# Comparing minibinder variants against H/ACA ribonucleoprotein complex subunit 2

The target is H/ACA ribonucleoprotein complex subunit 2.

Target sequence: MANEQSAAWPIADEALSTELLDLVQQASHYRQLKKGANEATKTLNRGTSELIILAADTSPLAILLHLPLLCEDKNTPYVYVPSKVALGRACGVSRAVIAASITTNEASDLTAQIRNIKLKVERLMI

Starting binder: SLDARRKRRGFNILMAATEKFIKDIPSAPLEQKKKNVALVEFNTNFLKKYADDPIVARAIAKFEVEGGVKKKEVEAEQ

This is the structural model for those sequences.
């Protein structure tokens, strides 16, 4: 029943995925981005993560599956986008990225955009 | 509550994935067997944070036994 493909929840639709990837690109520019599953885990444990973005086409998906559970523990929103290649591109690297963490900066110009997207992601998680 | 249901879903998914890693070891190439052993160990150790849940505690015990057996078999194959 619970196979890897059904485990990629919640998944963003095309419109939200575009918004998420745009936010990731801007967060990278503002140095509010950590990329990679290990770096994402560290930000969650430190309490510095605002939002976790995961790639649903990660193979095997199971290498990411501790992250949603850790996010639930830390009350951090998380969401899957369809493509690790697209996430990598948004992160500013030429290779695929399977996980990214948008980090806290209260003084950032991105604060309103981060807040708005967090609300959209939280609505998916109902 | 909603948070409790999401956490239970997350546990079930992670436990099912870990069981699949173990199950896939015999038919996998050696490099994949080694990866699966490492992933079973990682997931089992992660789940220990939640051992106060009896279902999770039972899964941890199962994974330590079955994962340990598979680890020894893979080491002997190397």
């Amino acid at each position: 029943m619970a196979n890897e493909q059904s485990a990629a929840w919640p998944i963003a639709d095309e419109a939200l995925s575009t918004e998420l990837l745009d936010l990731v690109q801007q967060a990278s520019h503002y140095r509010q981005l950590k990329k990679g599953a290990n770096e994402a885990t560290k930000t969650l444990n430190r309490g510095t993560s605002e939002l976790i973005i995961l790639a649903a086409d990660t193979s095997p998906l199971a290498i990411l599956l501790h992250l949603p559970l850790l996010c639930e523990d830390k009350n951090t929103p998380y969401v899957y986008v369809p493509s690790k290649v697209a996430l990598g591109r948004a992160c500013g690297v030429s290779r695929a990225v399977i996980a990214a963490s948008i980090t806290t900066n209260e003084a950032s110009d991105l604060t309103a955009q981060i807040r708005n997207i967090k609300l959209k992601v939280e609505r998916l998680m109902i | 509550s909603l948070d409790a249901r999401r956490k239970r879903r997350g546990f079930n998914i992670l436990m099912a994935a870990t069981e699949k890693f173990i199950k896939d070891i015999p038919s996998a190439p050696l490099e994949q067997k080694k990866k699966n052993v490492a992933l079973v160990e990682f997931n089992t150790n992660f789940l220990k944070k939640y051992a106060d849940d009896p279902i999770v505690a039972r899964a941890i015990a199962k994974f330590e036994v079955e994962g340990g057996v598979k680890k020894k078999e893979v080491e002997a194959e190397q």

However plausible they look, all structures and binding effects here are computed, not measured.

## Trial 1

Problem: Binder Arg6 touches target Trp9, forms a salt bridge with Glu72 and hydrogen-bonds to the Met125 backbone. Binder Tyr50 touches target Leu69 and hydrogen-bonds to Asp73. What does p.Arg6Asn + p.Tyr50Ser do?

Solution: Predicted affinity falls, so the starting design remains the incumbent, the best so far. No reliable binding arrangement emerges. The shorter side chains probably cannot reach their partners, but neither can be blamed individually.

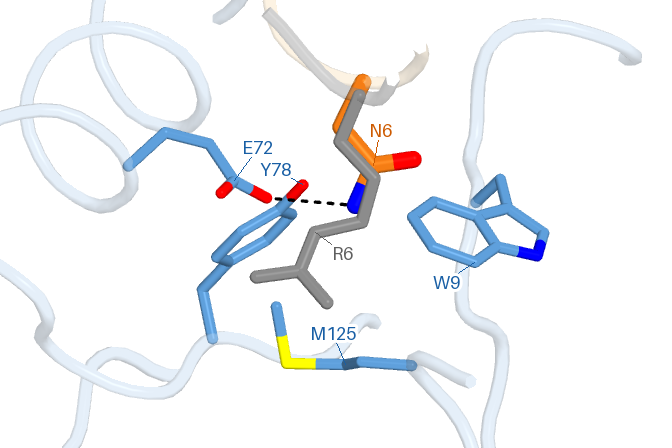
Close-up of p.Arg6Asn (old side chain gray, new orange) with target Trp9, Glu72, Tyr78 and Met125 (blue). Throughout, dashed lines are the polar contacts of just the one model drawn; the text follows the consensus of the predictions, so the two can differ.

## Trial 2

Problem: Phe11, in the binder's first helix, rests against target Leu69. How does p.Phe11Leu fare?

Solution: It is expected to help and is carried forward. Leucine keeps the Leu69 contact, perhaps fitting more comfortably than a rigid ring.

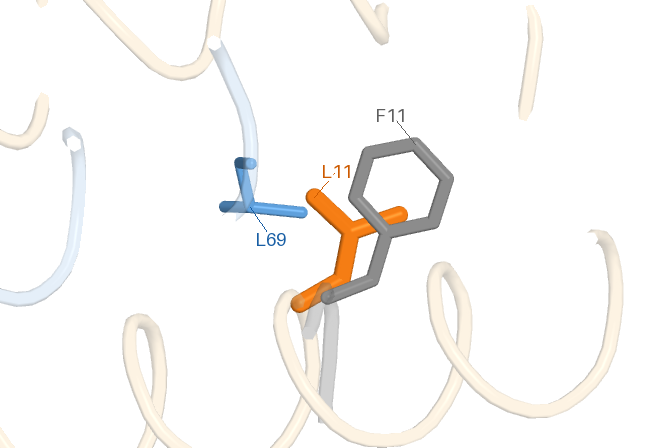
Close-up of p.Phe11Leu with target Leu69.

## Trial 3

Problem: Phe42, in the binder's second helix, lies against target His66. What follows from p.Phe42Val?

Solution: The variant is expected to be a weaker binder and is dropped. Valine loses the contact, probably being too short to reach the histidine.

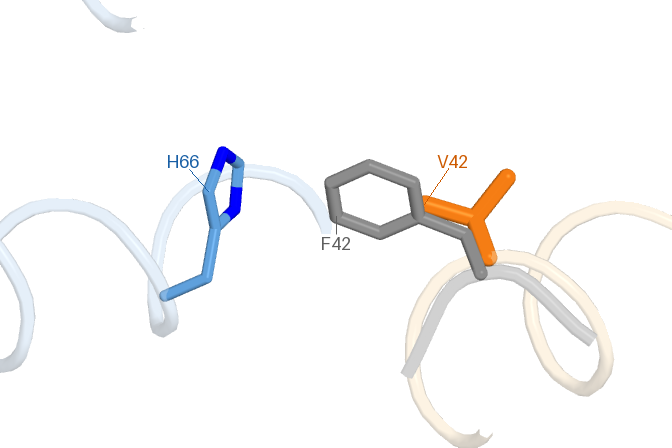
Close-up of p.Phe42Val with target His66.

## Trial 4

Problem: Binder Leu39, in the second helix, touches target Ile63. What is the effect of p.Leu39Ala?

Solution: Predicted affinity is about the same, and Leu39 stays. Alanine makes no lasting contact, suggesting that this hydrophobic pairing contributes little.

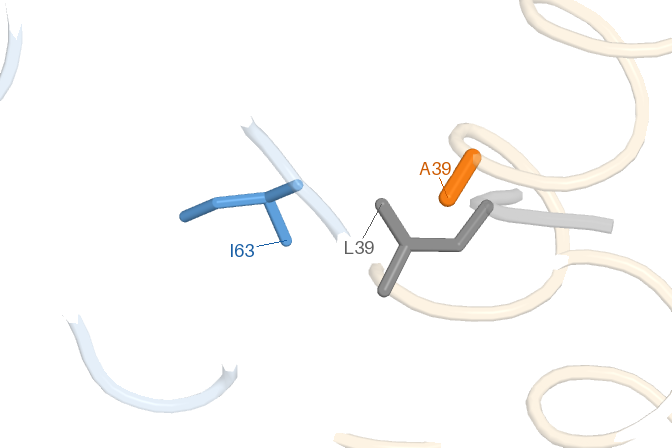
Close-up of p.Leu39Ala with target Ile63.

## Trial 5

Problem: Binder Phe42 meets target His66. How does p.Phe42Leu compare with the incumbent?

Solution: It is expected to hurt, so Phe42 stays. Leucine, though larger than valine, also loses the contact. The histidine may favor a flat aromatic partner over one that is merely hydrophobic.

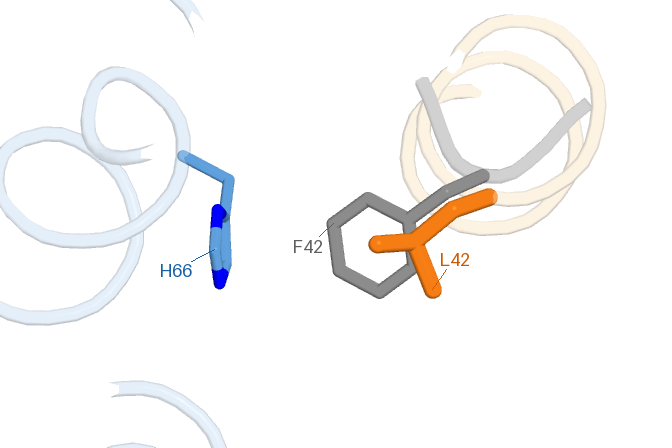
Close-up of p.Phe42Leu with target His66.

## Trial 6

Problem: Binder Phe46, in the second helix, sits among target His66, Leu69 and Leu70. What does p.Phe46Tyr do?

Solution: Predicted affinity falls sharply, and the replacement is rejected. The variant cannot be placed reliably on the target. Tyrosine's added hydroxyl may crowd this patch or become buried without a hydrogen-bond partner.

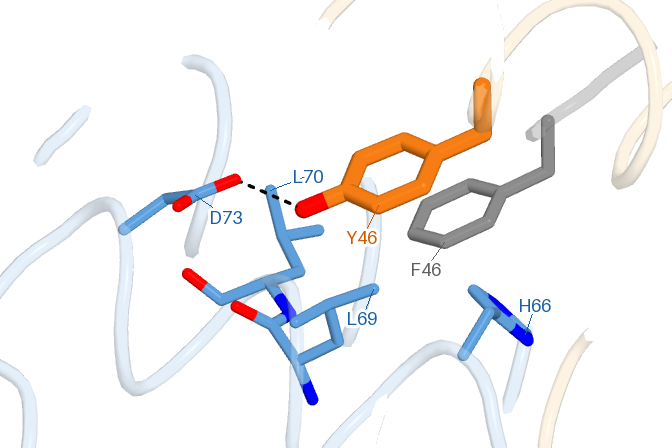
Close-up of p.Phe46Tyr with target His66, Leu69, Leu70 and Asp73.

## Trial 7

Problem: Binder Ile13, in the first helix, contacts target Ala7 and Leu65. How does p.Ile13Asn fare?

Solution: The variant is expected to be a stronger binder and becomes the incumbent. Asparagine only grazes those residues, and binder Tyr50 stops packing against target Asp73. The contacts do not explain the gain.

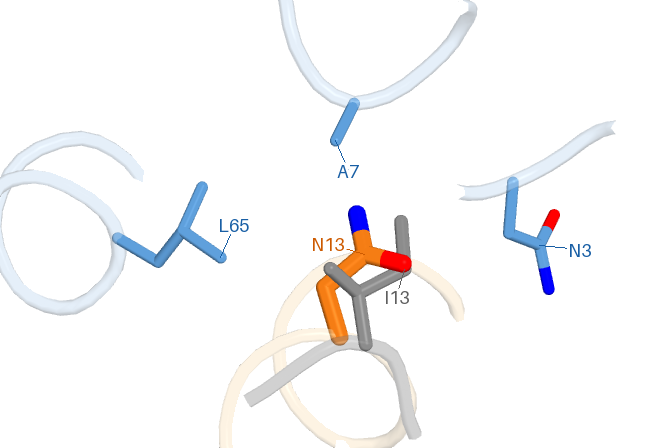
Close-up of p.Ile13Asn with target Asn3, Ala7 and Leu65.

## Trial 8

Problem: Ala51, in a binder loop, has no persistent target contact. What follows from p.Ala51Glu?

Solution: Little change is predicted, and Ala51 stays. Binder Tyr50 again packs against target Asp73, but the glutamate finds no partner, probably lying too far from the target to matter.

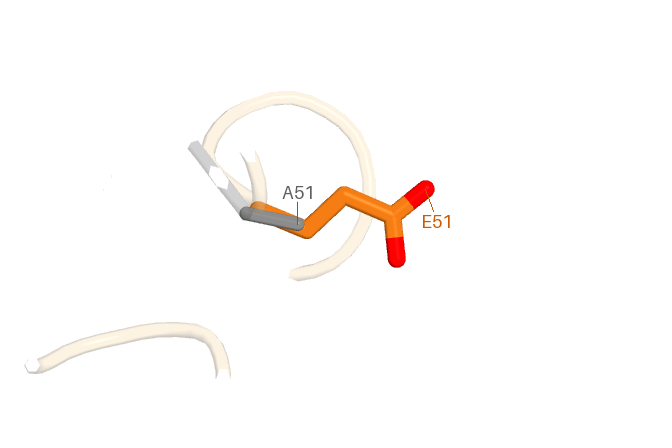
Close-up of p.Ala51Glu, with no target residue near enough to draw.

## Trial 9

Problem: In the incumbent's first helix, Lys7 only brushes target Leu69. What does p.Lys7Tyr do?

Solution: Predicted affinity holds roughly level, so Lys7 stays. Tyrosine lies against target Glu72 and Asp73, hydrogen-bonding to both backbones and the Asp73 side chain. These bonds may only repay the cost of displacing water.

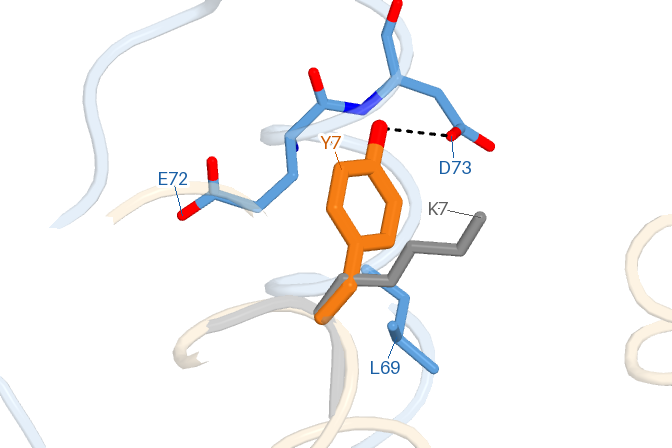
Close-up of p.Lys7Tyr with target Leu69, Glu72 and Asp73.

## Trial 10

Problem: Binder Ala17, in the first helix, touches target Ala62. What is the effect of p.Ala17Ile?

Solution: It is expected to hurt greatly and is discarded. Isoleucine still touches Ala62, but its branched bulk may hold the two surfaces apart.

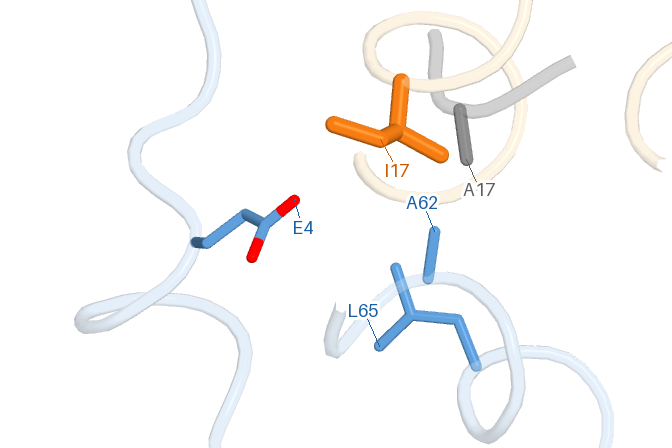
Close-up of p.Ala17Ile with target Glu4, Ala62 and Leu65.

## Trial 11

Problem: Binder Arg6 engages target Trp9, Glu72 and Met125, while binder Phe42 meets target His66. How does p.Arg6Lys + p.Phe42Met fare?

Solution: The variant is expected to be a much weaker binder, and the incumbent stands. Lysine keeps only the Met125 backbone bond, and methionine loses His66. Binder Ala17 leaves target Ala62, although binder Tyr50 regains packing with target Asp73. Losing arginine's broad charged group and phenylalanine's ring may both matter, but their effects cannot be separated.

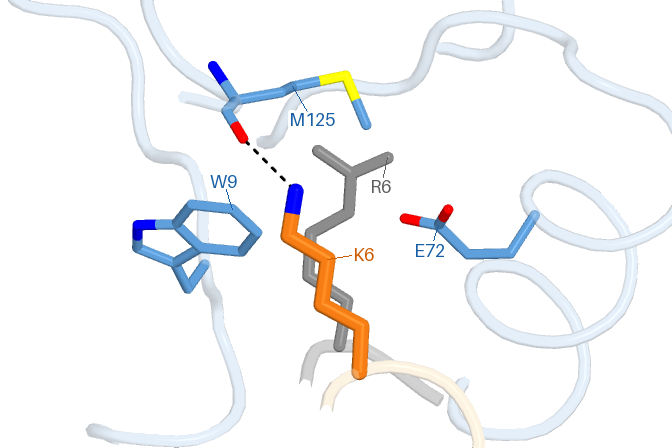
Close-up of p.Arg6Lys with target Trp9, Glu72 and Met125.

## Trial 12

Problem: In the binder's first helix, Leu11 touches target Leu69 and Phe21 touches target Ala62. What follows from p.Leu11Val + p.Phe21Thr?

Solution: Predicted affinity rises sharply, and both replacements join the incumbent. Valine keeps the Leu69 contact, while threonine only skims Ala62. Binder Leu39 now touches target Ala62, binder Asn43 hydrogen-bonds to that residue's backbone, and binder Asn13 settles against target Ala7. Binder Leu14 loses target His66. Less bulk may let the helices seat better, though this trial alone cannot assign credit.

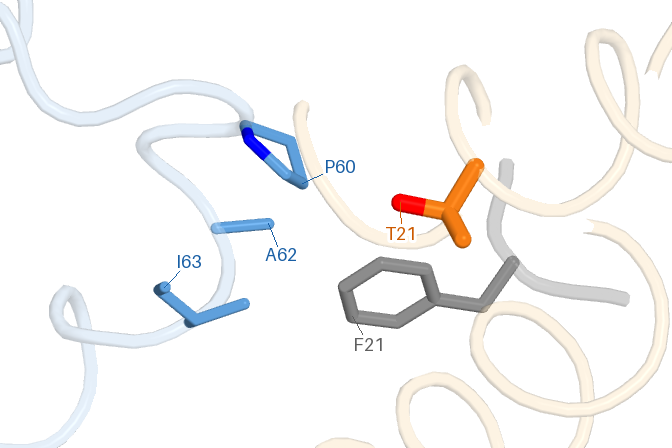
Close-up of p.Phe21Thr with target Pro60, Ala62 and Ile63.

## Trial 13

Problem: Binder Phe46 still contacts target His66, Leu69 and Leu70. What does p.Phe46Thr do?

Solution: Predicted affinity scarcely moves, and Phe46 stays. Threonine keeps only His66. The site may tolerate a small polar side chain better than a lengthened ring, although tyrosine was tried in an earlier incumbent.

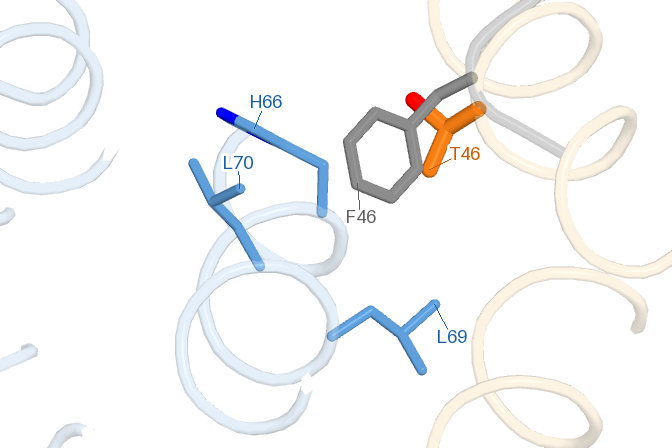
Close-up of p.Phe46Thr with target His66, Leu69 and Leu70.

## Trial 14

Problem: Binder Val11 rests against target Leu69. How does p.Val11Leu fare?

Solution: It is expected to be roughly neutral, so Val11 stays. Leucine also touches Leu69. Binder Tyr50 gains packing with target Asp73, while binder Lys7 loses the Glu72 contact and Asp73 salt bridge it makes with the target in the incumbent. Since either residue serves at position 11, the gain in trial 12 probably comes from p.Phe21Thr.

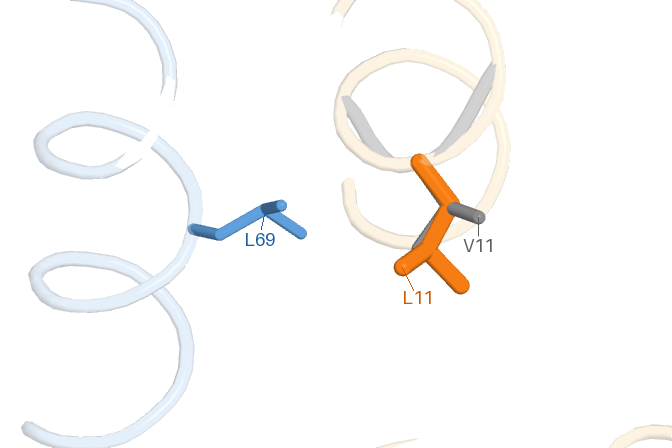
Close-up of p.Val11Leu with target Leu69.

## Trial 15

Problem: Binder Arg9, in the first helix, lies against target Trp9. What is the effect of p.Arg9Leu?

Solution: Predicted affinity is essentially unchanged, and the incumbent stands. Leucine makes no consistent contact, suggesting that this interaction is dispensable.

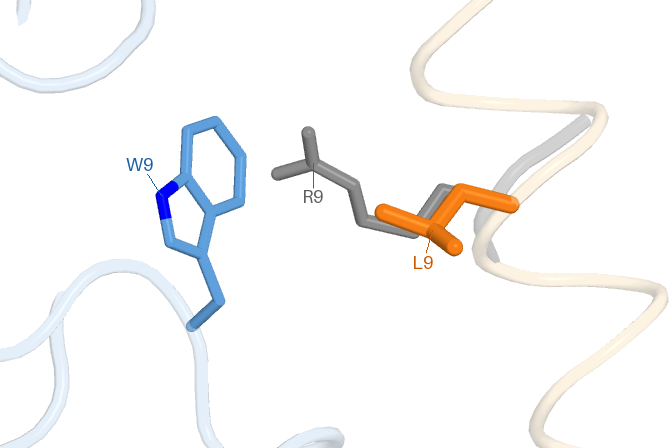
Close-up of p.Arg9Leu with target Trp9.

## Trial 16

Problem: Binder Phe46 contacts target His66, Leu69 and Leu70. Binder Tyr50 touches target Leu69 and hydrogen-bonds to Asp73. What does p.Phe46Asp + p.Tyr50Ile do?

Solution: Predicted affinity falls steeply, and the pair is rejected. No dependable complex is modelled. Aspartate would put a charge beside leucines, and isoleucine cannot supply tyrosine's hydrogen bond. Either or both could be responsible.

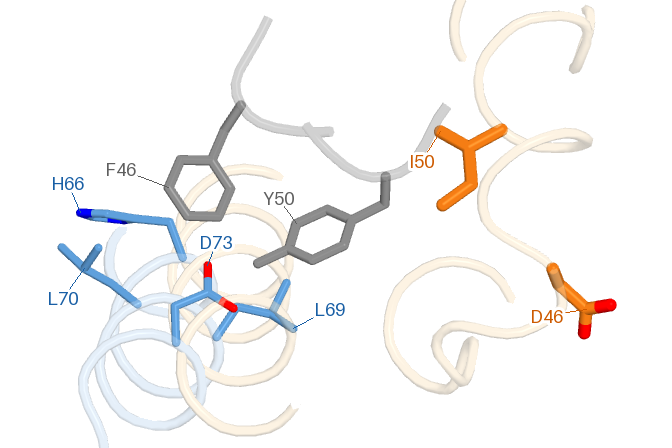
Close-up of p.Phe46Asp + p.Tyr50Ile, laid onto the earlier design's pose, with target His66, Leu69, Leu70 and Asp73.

## Trial 17

Problem: Binder Arg9 touches target Trp9. What follows from p.Arg9Lys?

Solution: Similar binding is expected, so Arg9 stays. Lysine loses the tryptophan contact, and binder Arg6 stops packing against target Met125. As with leucine, position 9 appears tolerant.

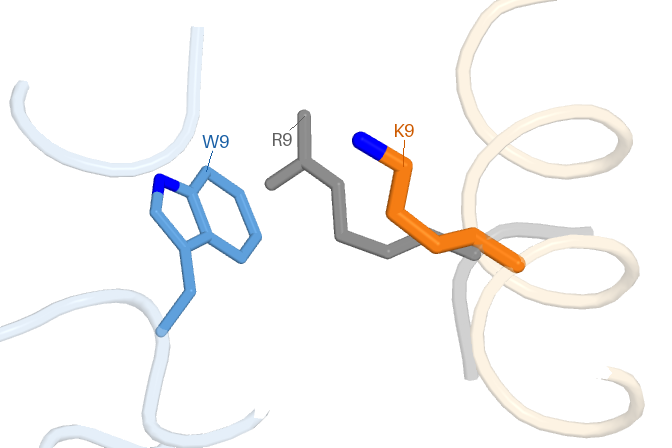
Close-up of p.Arg9Lys with target Trp9.

## What the target wants from a binder

The best design comes from trial 12 and is expected to be a much stronger binder than the start. It carries p.Phe11Val + p.Ile13Asn + p.Phe21Thr.

Final binder: SLDARRKRRGVNNLMAATEKTIKDIPSAPLEQKKKNVALVEFNTNFLKKYADDPIVARAIAKFEVEGGVKKKEVEAEQ

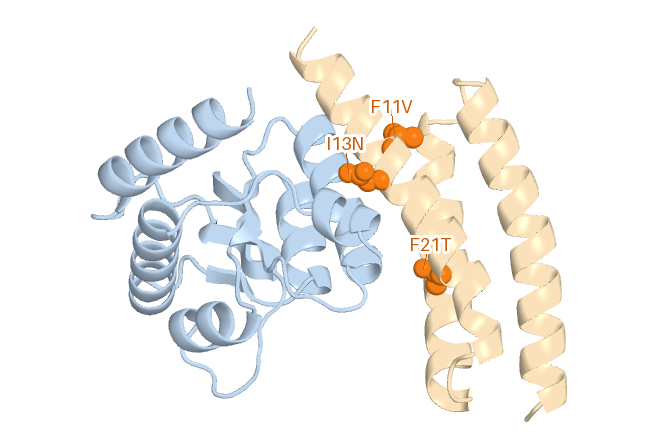
The whole final complex, with the target pale blue, the binder pale orange and side chains that differ from the start as orange spheres.

The predictions favor an aromatic ring at binder position 42 against target His66. They also support binder Arg6 beside target Trp9, Glu72 and Met125, and binder Tyr50 beside target Leu69 and Asp73, though that evidence comes only from paired replacements. Binder position 46 accepts phenylalanine or threonine.

Along the binder's first helix, they favor modest side chains: valine or leucine at 11 against target Leu69, asparagine at 13 by target Ala7, and alanine at 17 and threonine at 21 near target Ala62. Binder positions 7, 9, 39 and 51 tolerate the replacements tried.

They argue against bulk at binder positions 17 and 21, aliphatic side chains at 42, and tyrosine or, less certainly, a negative charge at 46.